Designing a minibinder against an Rv2525c-like glycoside hydrolase-like domain

The target is the Rv2525c-like glycoside hydrolase-like domain-containing protein of Paenibacillus athensensis.

Target sequence: MRMAVGLDSSVNLERVIKQIVQEGYHFAGRYYCQTDHPKLLTPSEARAISAAGVYIVALWKNGYPSSSGYFTYHTGLEDAQMAYNYAKMIIGQPAATPIYFAVDYDAPLEDARGCISEYFRGIVEGIKAATERHGVQYDIGIYGSASVCETVMNQFTDITYAWLSASPGWSDSREFEKWNLKQGPGTTVSGIDIETVVSNGNGGGFKIG

Starting binder: MADDDLSAEEMERLIAEFREDESFKELLDIFISAMDSLDDDDEDDDDGRQEYLQQFLRFLARKRR

Here is the predicted structure of the unmutated complex.
């Protein structure tokens, strides 16, 4: 068991990585996405984080996965392929580490069992197809409420990592104990807004190089 | 260059202090939930639990400074 506390950030961490280490953060959740959005983990940043001894946890969040309309089987296939390609071809993420996929709203069980499950069926099939094509296997995680994580992971044994959101006002009353990462309160490091993240010791962080 | 490992006595003292500190309550509650998961899995993983507890308490101690 190695990494109890880390952070996640929508801002490039390269210029603050020394302070992140000094404050006791052991891993950094960072975004993959299709566009050159400022939140996108860059290869230079990934090298800097890894060289400082900090692990990276990859979260795919593209467009607005914040309402039911985002989640379809076809979008799941597309997201899986794009996340896989970025992980392998651009970042160099090692095999047998997870990519998390975001469900960024307080989804009712109807959505979790319906459109969100269809989306994750697309994710599972897309990752499998990419693995057959390119030879590198990535594990699959889900970021969201406890209710969404539990519902989807119960339907798909291929989804083996859970990252619980700390979004205030979400009405999730379920006790879900099988999480790997749990988002804590927000704070700052050198003026950059971050969220604290607690790991159960198996959050799926990786280093490159 | 760390003042590195906390003694068992220091860890117990810090736990007691953080249980009473509302500004760290959310993180402590999450940590306790994680530790409860570890206790349910395997008996006698004392080294793993101590390393995890050590890391978390040092993190909280840094945040109080």
């Amino acid at each position: 068991m190695r990494m109890a506390v880390g952070l996640d950030s929508s801002v490039n961490l390269e210029r603050v990585i020394k302070q992140i280490v000094q404050e006791g953060y052991h891993f950094a959740g960072r975004y993959y996405c299709q566009t050159d959005h400022p939140k996108l983990l860059t290869p230079s940043e990934a090298r800097a984080i890894s060289a400082a001894g900090v692990y990276i946890v990859a979260l795919w969040k593209n467009g607005y996965p914040s309402s039911s309309g985002y989640f379809t089987y076809h979008t799941g296939l597309e997201d899986a392929q794009m996340a896989y390609n970025y992980a392998k071809m651009i970042i160099g993420q090692p095999a047998a580490t997870p990519i998390y996929f975001a469900v960024d709203y307080d989804a009712p069980l109807e959505d979790a069992r319906g459109c969100i499950s269809e989306y994750f069926r697309g994710i599972v099939e897309g990752i499998k197809a990419a693995t057959e094509r390119h030879g590198v296997q990535y594990d699959i995680g889900i970021y969201g409420s406890a209710s969404v994580c539990e519902t989807v992971m119960n339907q798909f044994t291929d989804i083996t990592y859970a990252w619980l959101s700390a979004s205030p006002g979400w009405s999730d009353s379920r006790e879900f104990e099988k999480w790997n990462l749990k988002q804590g309160p927000g704070t700052t490091v050198s003026g950059i807004d971050i969220e604290t993240v607690v790991s159960n010791g198996n959050g799926g962080g990786f280093k490159i190089g | 260059m760390a003042d590195d490992d906390l003694s068992a006595e220091e860890m117990e003292r810090l736990i007691a202090e953080f249980r009473e500190d509302e500004s760290f309550k959310e993180l402590l509650d999450i940590f306790i939930s994680a530790m409860d998961s570890l206790d349910d899995d395997d008996e006698d993983d004392d080294d793993g639990r101590q390393e995890y507890l050590q890391q978390f308490l040092r993190f909280l101690a840094r945040k109080r400074r």

All structures here, and the effect of every sequence change, come from computer prediction rather than measurement.

Step 1. The starting binder is the parent, and the swap is L to F at position 27, in its second helix. L27 rests against the target's P185 and T196. The variant is predicted to bind worse. It has no reliable docked position, perhaps because a rigid ring fits this spot less well than leucine.

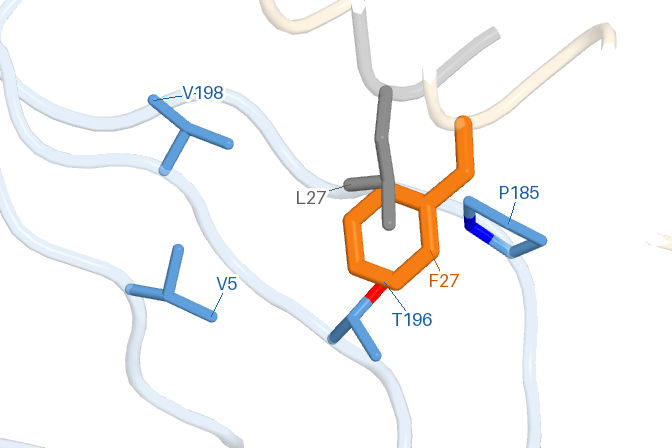
L to F at position 27 near target P185 and T196, with the old side chain gray, the new one orange and target residues blue. In every panel, a dashed line is a polar contact in that particular model; the text counts only contacts that most of the models share.

Step 2. Two swaps come together: I to L at position 30 and R to M at 62, in the third helix. I30 touches target W179, K182 and V198, while R62 lies against E23. The pair is expected to hurt. L30 loses W179, M62 only grazes target Q22, and the binder shifts, giving up backbone hydrogen bonds to the target. Either swap could be responsible.

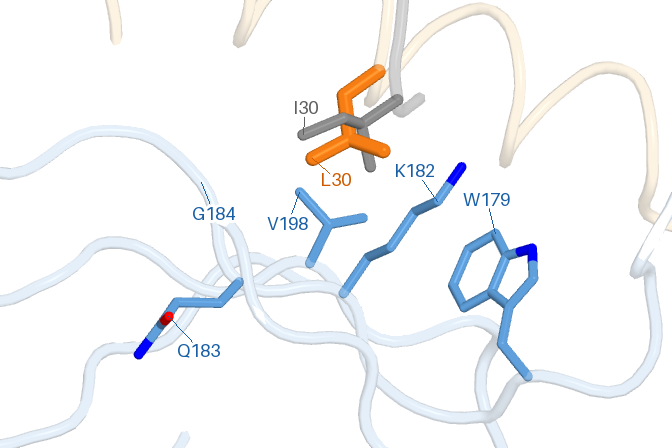
I to L at position 30, with target W179, K182 and V198.

Step 3. Next are L to A at position 38 and F to W at 59. L38 touches target M1, and F59 nestles among V5, G24, Y25 and T196. Predicted binding is worse, and the model cannot place the binder with confidence. Alanine may leave a gap, or tryptophan may crowd its site.

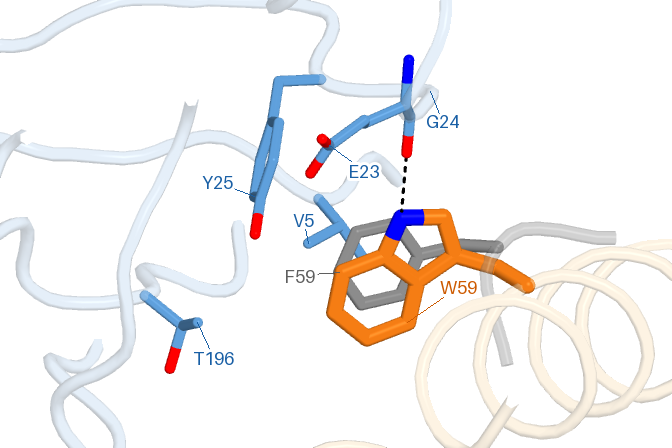
F to W at position 59, among target V5, G24, Y25 and T196.

Step 4. This variant has E to D at position 26 and K to A at 63. E26 brushes target G184 and P185; K63 forms a salt bridge with E23 and a hydrogen bond with Y25. The variant is predicted to bind far worse. No dependable complex emerges. Losing lysine's polar contacts is the likelier cause, though the swaps are not separated.

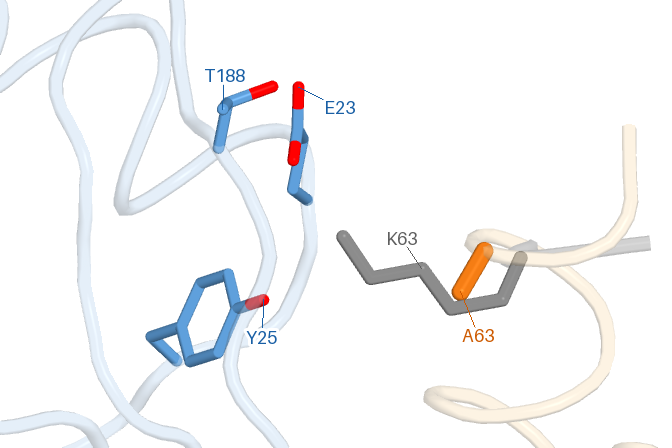
K to A at position 63, laid onto the parent's pose beside target E23, Y25 and T188.

Step 5. The swap is Y to Q at position 52, in the third helix. Y52 lies against target A4 and hydrogen-bonds to the backbone of S199. This is expected to help, and the variant becomes the parent. Q52 touches target R2 and hydrogen-bonds to the backbone of M3. The binder's F31 and A34 also gain M3, although I30 loses W179. The slimmer, polar side chain probably lets the helices settle against the target's N-terminal segment.

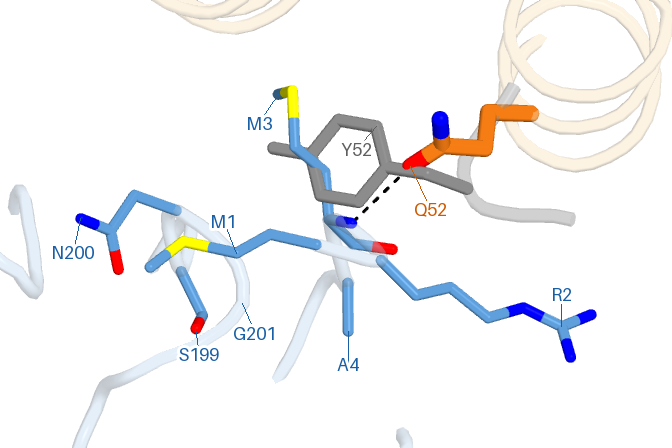
Y to Q at position 52, near target R2, M3, A4 and S199.

Step 6. Here L to A at position 38 accompanies F to L at 59. In the parent, L38 touches target M3, and F59 contacts V5, E23, G24 and Y25. The prediction is for much worse binding, with no trustworthy placement. Both swaps shrink nonpolar side chains, which plausibly weakens packing. Since A38 also appears in step 3, neither result isolates position 59.

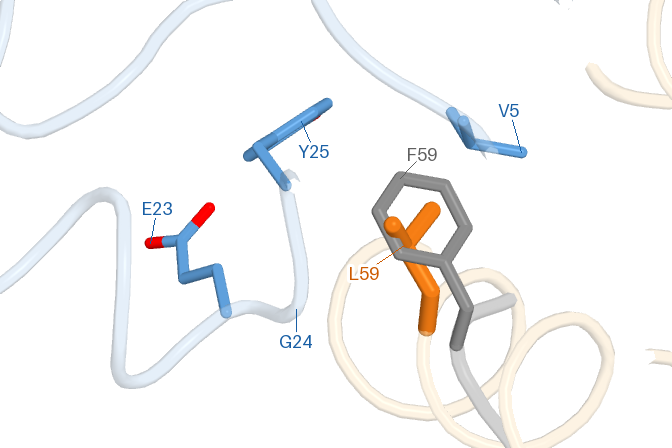
F to L at position 59, with target V5, E23, G24 and Y25.

Step 7. The swaps are S to R at position 37 and D to A at 40. S37 just reaches target E177; D40, near E177 in the starting design, now has no lasting contact. The variant is predicted to bind better, and both swaps pass into the parent. R37 lies against E177, while A40 makes no stable contact. Adding positive charge and removing negative charge probably suits this acidic neighbor, though the credit cannot be divided.

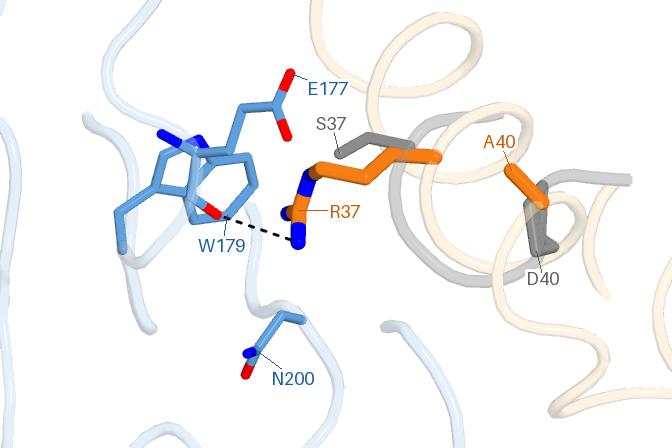
S to R at position 37 and D to A at 40, with target E177, W179 and N200.

Step 8. Now L to V at position 38 joins K to I at 63. L38 touches target M3, while K63 engages E23, Y25, T187 and the backbone of T188. Together they are expected to hurt badly. The docking becomes uncertain. Valine has less reach than leucine, and isoleucine can supply neither a salt bridge nor side-chain hydrogen bonds, so both may contribute.

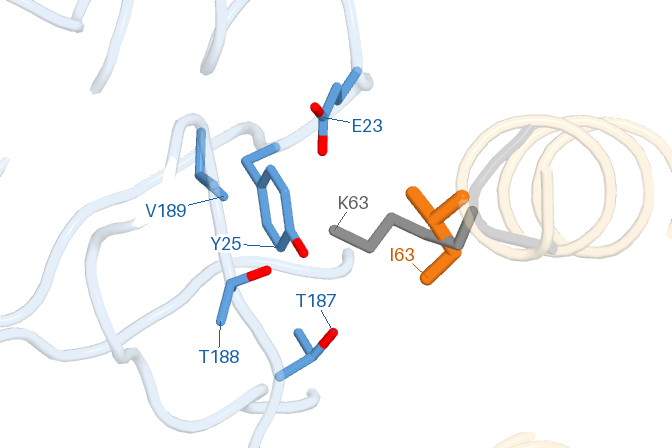
K to I at position 63, overlaid on the parent's pose near target E23, Y25, T187 and T188.

Step 9. This step makes Q to E at position 55 and K to T at 63. Q55 hydrogen-bonds to target R2, and K63 bridges E23, Y25 and T188. Binding is predicted to be far worse. E55 gains a salt bridge with R2, but T63 has no persistent contact. Threonine is polar, yet probably too short, and it lacks the charge to pair with E23.

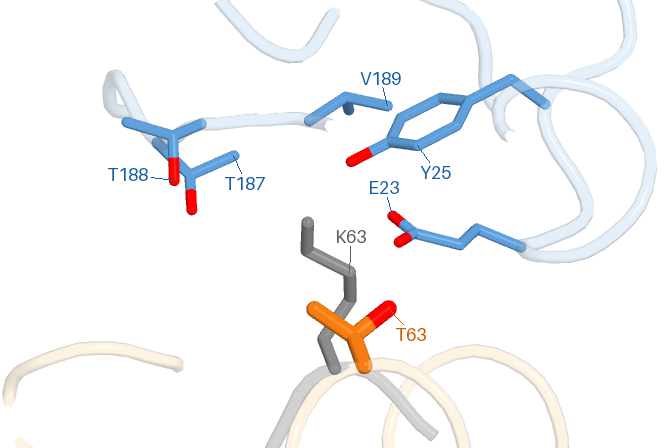
K to T at position 63, beside target E23, Y25, T187 and T188.

Step 10. The swaps are I to K at position 30 and Q to W at 55. I30 sits against target K182 and V198; Q55 hydrogen-bonds to R2. This variant is predicted to bind much worse, and its position on the target is unresolved. Lysine may be repelled by K182, while tryptophan may be too bulky to replace glutamine.

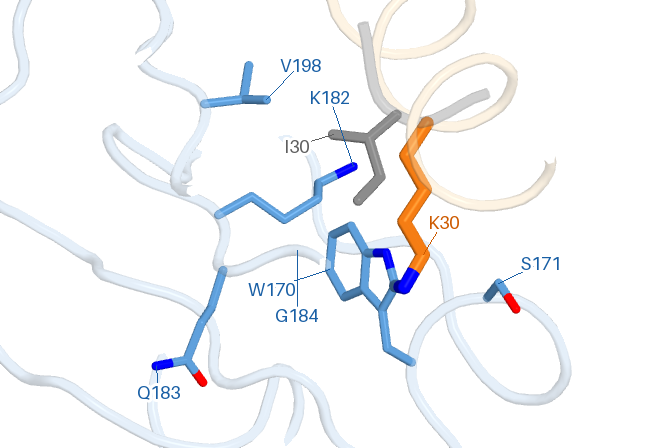
I to K at position 30, near target K182, Q183, G184 and V198.

Step 11. Neighbors change together: R to N at position 62 and K to M at 63. R62 hydrogen-bonds to the backbone of target E23, whose side chain pairs with K63. The swaps are expected to hurt greatly. N62 only skims Q22 and E23, M63 keeps just T187, and the binder's E51 loses its salt bridge with target R2. Methionine has roughly lysine's length, which suggests that the charged tip matters, although losing R62 may also count.

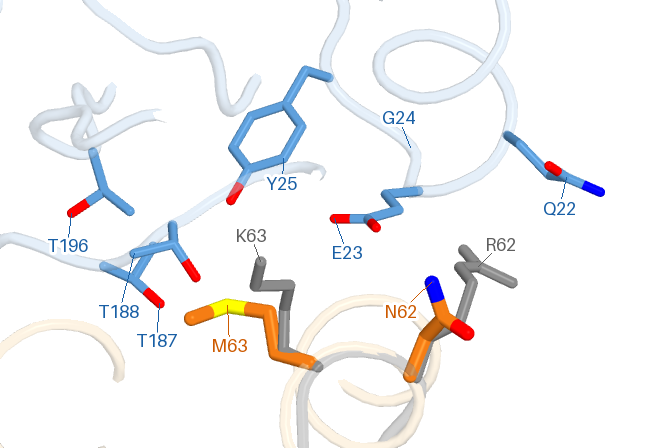
K to M at position 63 and R to N at 62, with target Q22, E23, Y25 and T187.

Step 12. The only swap is I to N at position 30, where isoleucine touches target K182 and V198. Far worse binding is predicted. N30 keeps both neighbors and even hydrogen-bonds to K182, while the binder's K63 loses its hydrogen bond to target Y25. The site appears to favor a nonpolar group: one new hydrogen bond may not repay the cost of burying an amide.

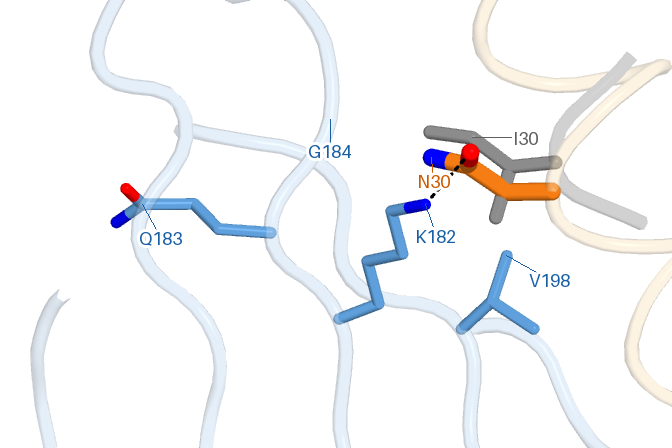
I to N at position 30, beside target K182 and V198.

Step 13. This pair is F to I at position 31 and E to Q at 51. F31 covers target M3 and V5, and E51 forms a salt bridge with R2. The result is predicted to bind worse. I31 makes only glancing contacts and Q51 none that last, though the binder's F56 gains target M3 and A4. Lost ring packing, lost charge or both could explain it.

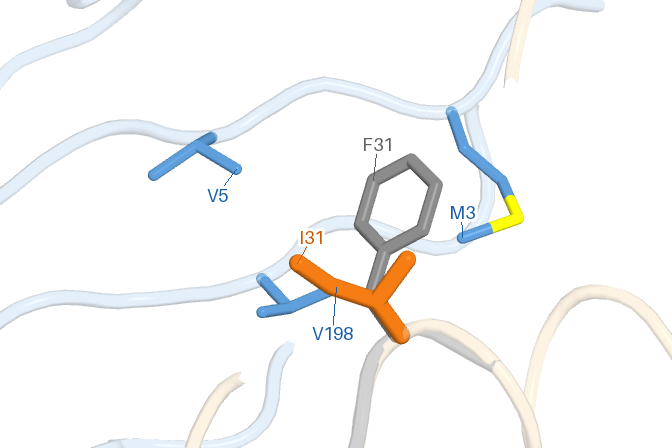
F to I at position 31, with target M3, V5 and V198.

Step 14. The swaps are L to Y at position 38, which touches target M3, and E to N at 51, which pairs with R2. They are expected to hurt. Y38 keeps M3 and adds a hydrogen bond to the backbone of target N200, but N51 hardly reaches R2. As in step 13, the salt bridge is gone, making it a reasonable suspect.

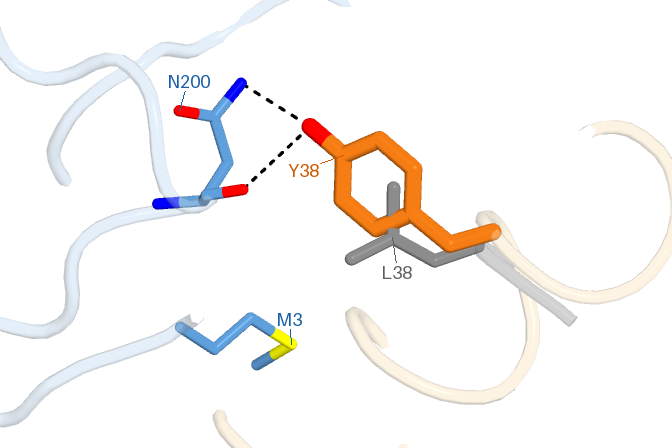
L to Y at position 38, near target M3 and N200.

Step 15. Here D to V at position 44, in the loop between the second and third helices, comes with G to E at 48, in the third helix. Neither old residue has a stable target contact. Predicted binding is better, and this variant becomes the parent. V44 grazes target M1, and E48 makes no lasting contact. However, the binder's E43 gains a backbone hydrogen bond with M1, and I30 regains target W179. The benefit may be indirect, through a reshaped loop or a steadier helix once glycine is gone.

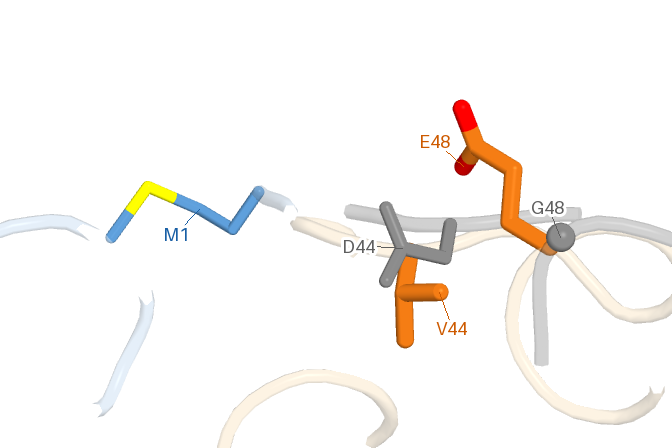
D to V at position 44 and G to E at 48, with target M1.

Step 16. The swaps are I to L at position 30 and F to I at 31. I30 touches target W179, K182 and V198, and F31 touches M3 and V5. The variant is predicted to bind far worse. L30 loses W179, I31 loses M3, and the binder's L38 and E43 both let go of target M1. Both new residues are nonpolar, so shape probably matters here too.

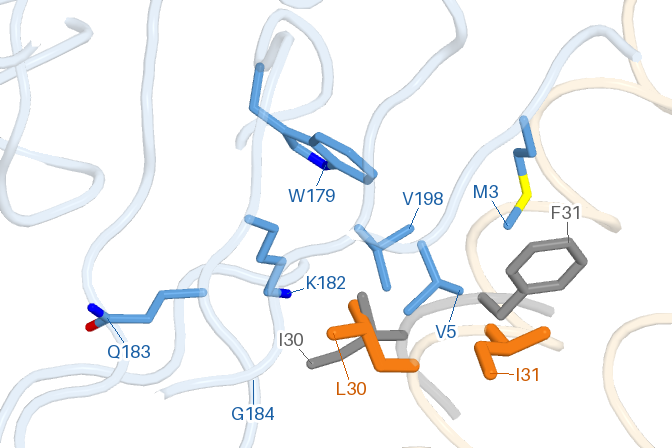
I to L at position 30 and F to I at 31, with target M3, V5, W179, K182 and V198.

The best design is the parent from step 15, carrying R37, A40, V44, E48 and Q52. It has a confidently modelled interface and is predicted to bind far better than the starting binder.

Final binder: MADDDLSAEEMERLIAEFREDESFKELLDIFISAMDRLDADDEVDDDERQEQLQQFLRFLARKRR

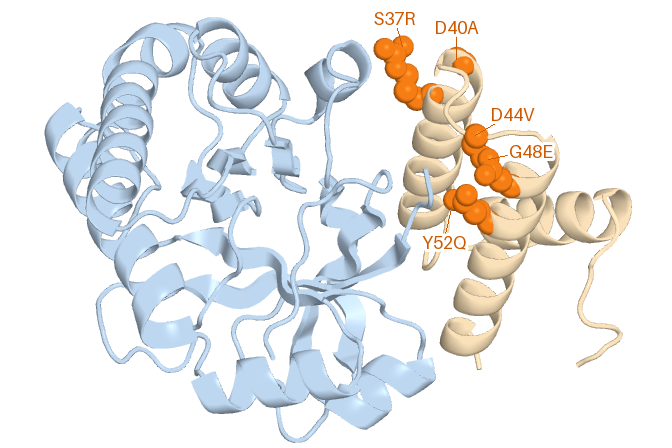
The final complex, with the target pale blue, the binder pale orange and side chains that differ from the start as orange spheres.

The predictions favor a nonpolar center with well-fitted side chains. The binder's L27 meets target P185 and T196, I30 meets W179, K182 and V198, F31 and L38 cover M3, and F59 lies between V5 and Y25. Around this center they favor polar partners: binder K63 for target E23, Y25 and T188, E51 for R2, Q52 for the N-terminal backbone, and R37, together with A40, near E177. V44 with E48 is also favored, possibly by helping the loop reach target M1.

The single swaps argue against phenylalanine at binder position 27, asparagine at 30 and tyrosine at 52. Evidence from paired swaps is less direct, but it cautions against shrinking 31 or 38, resizing 59, and removing the charge at 51 or, especially, 63.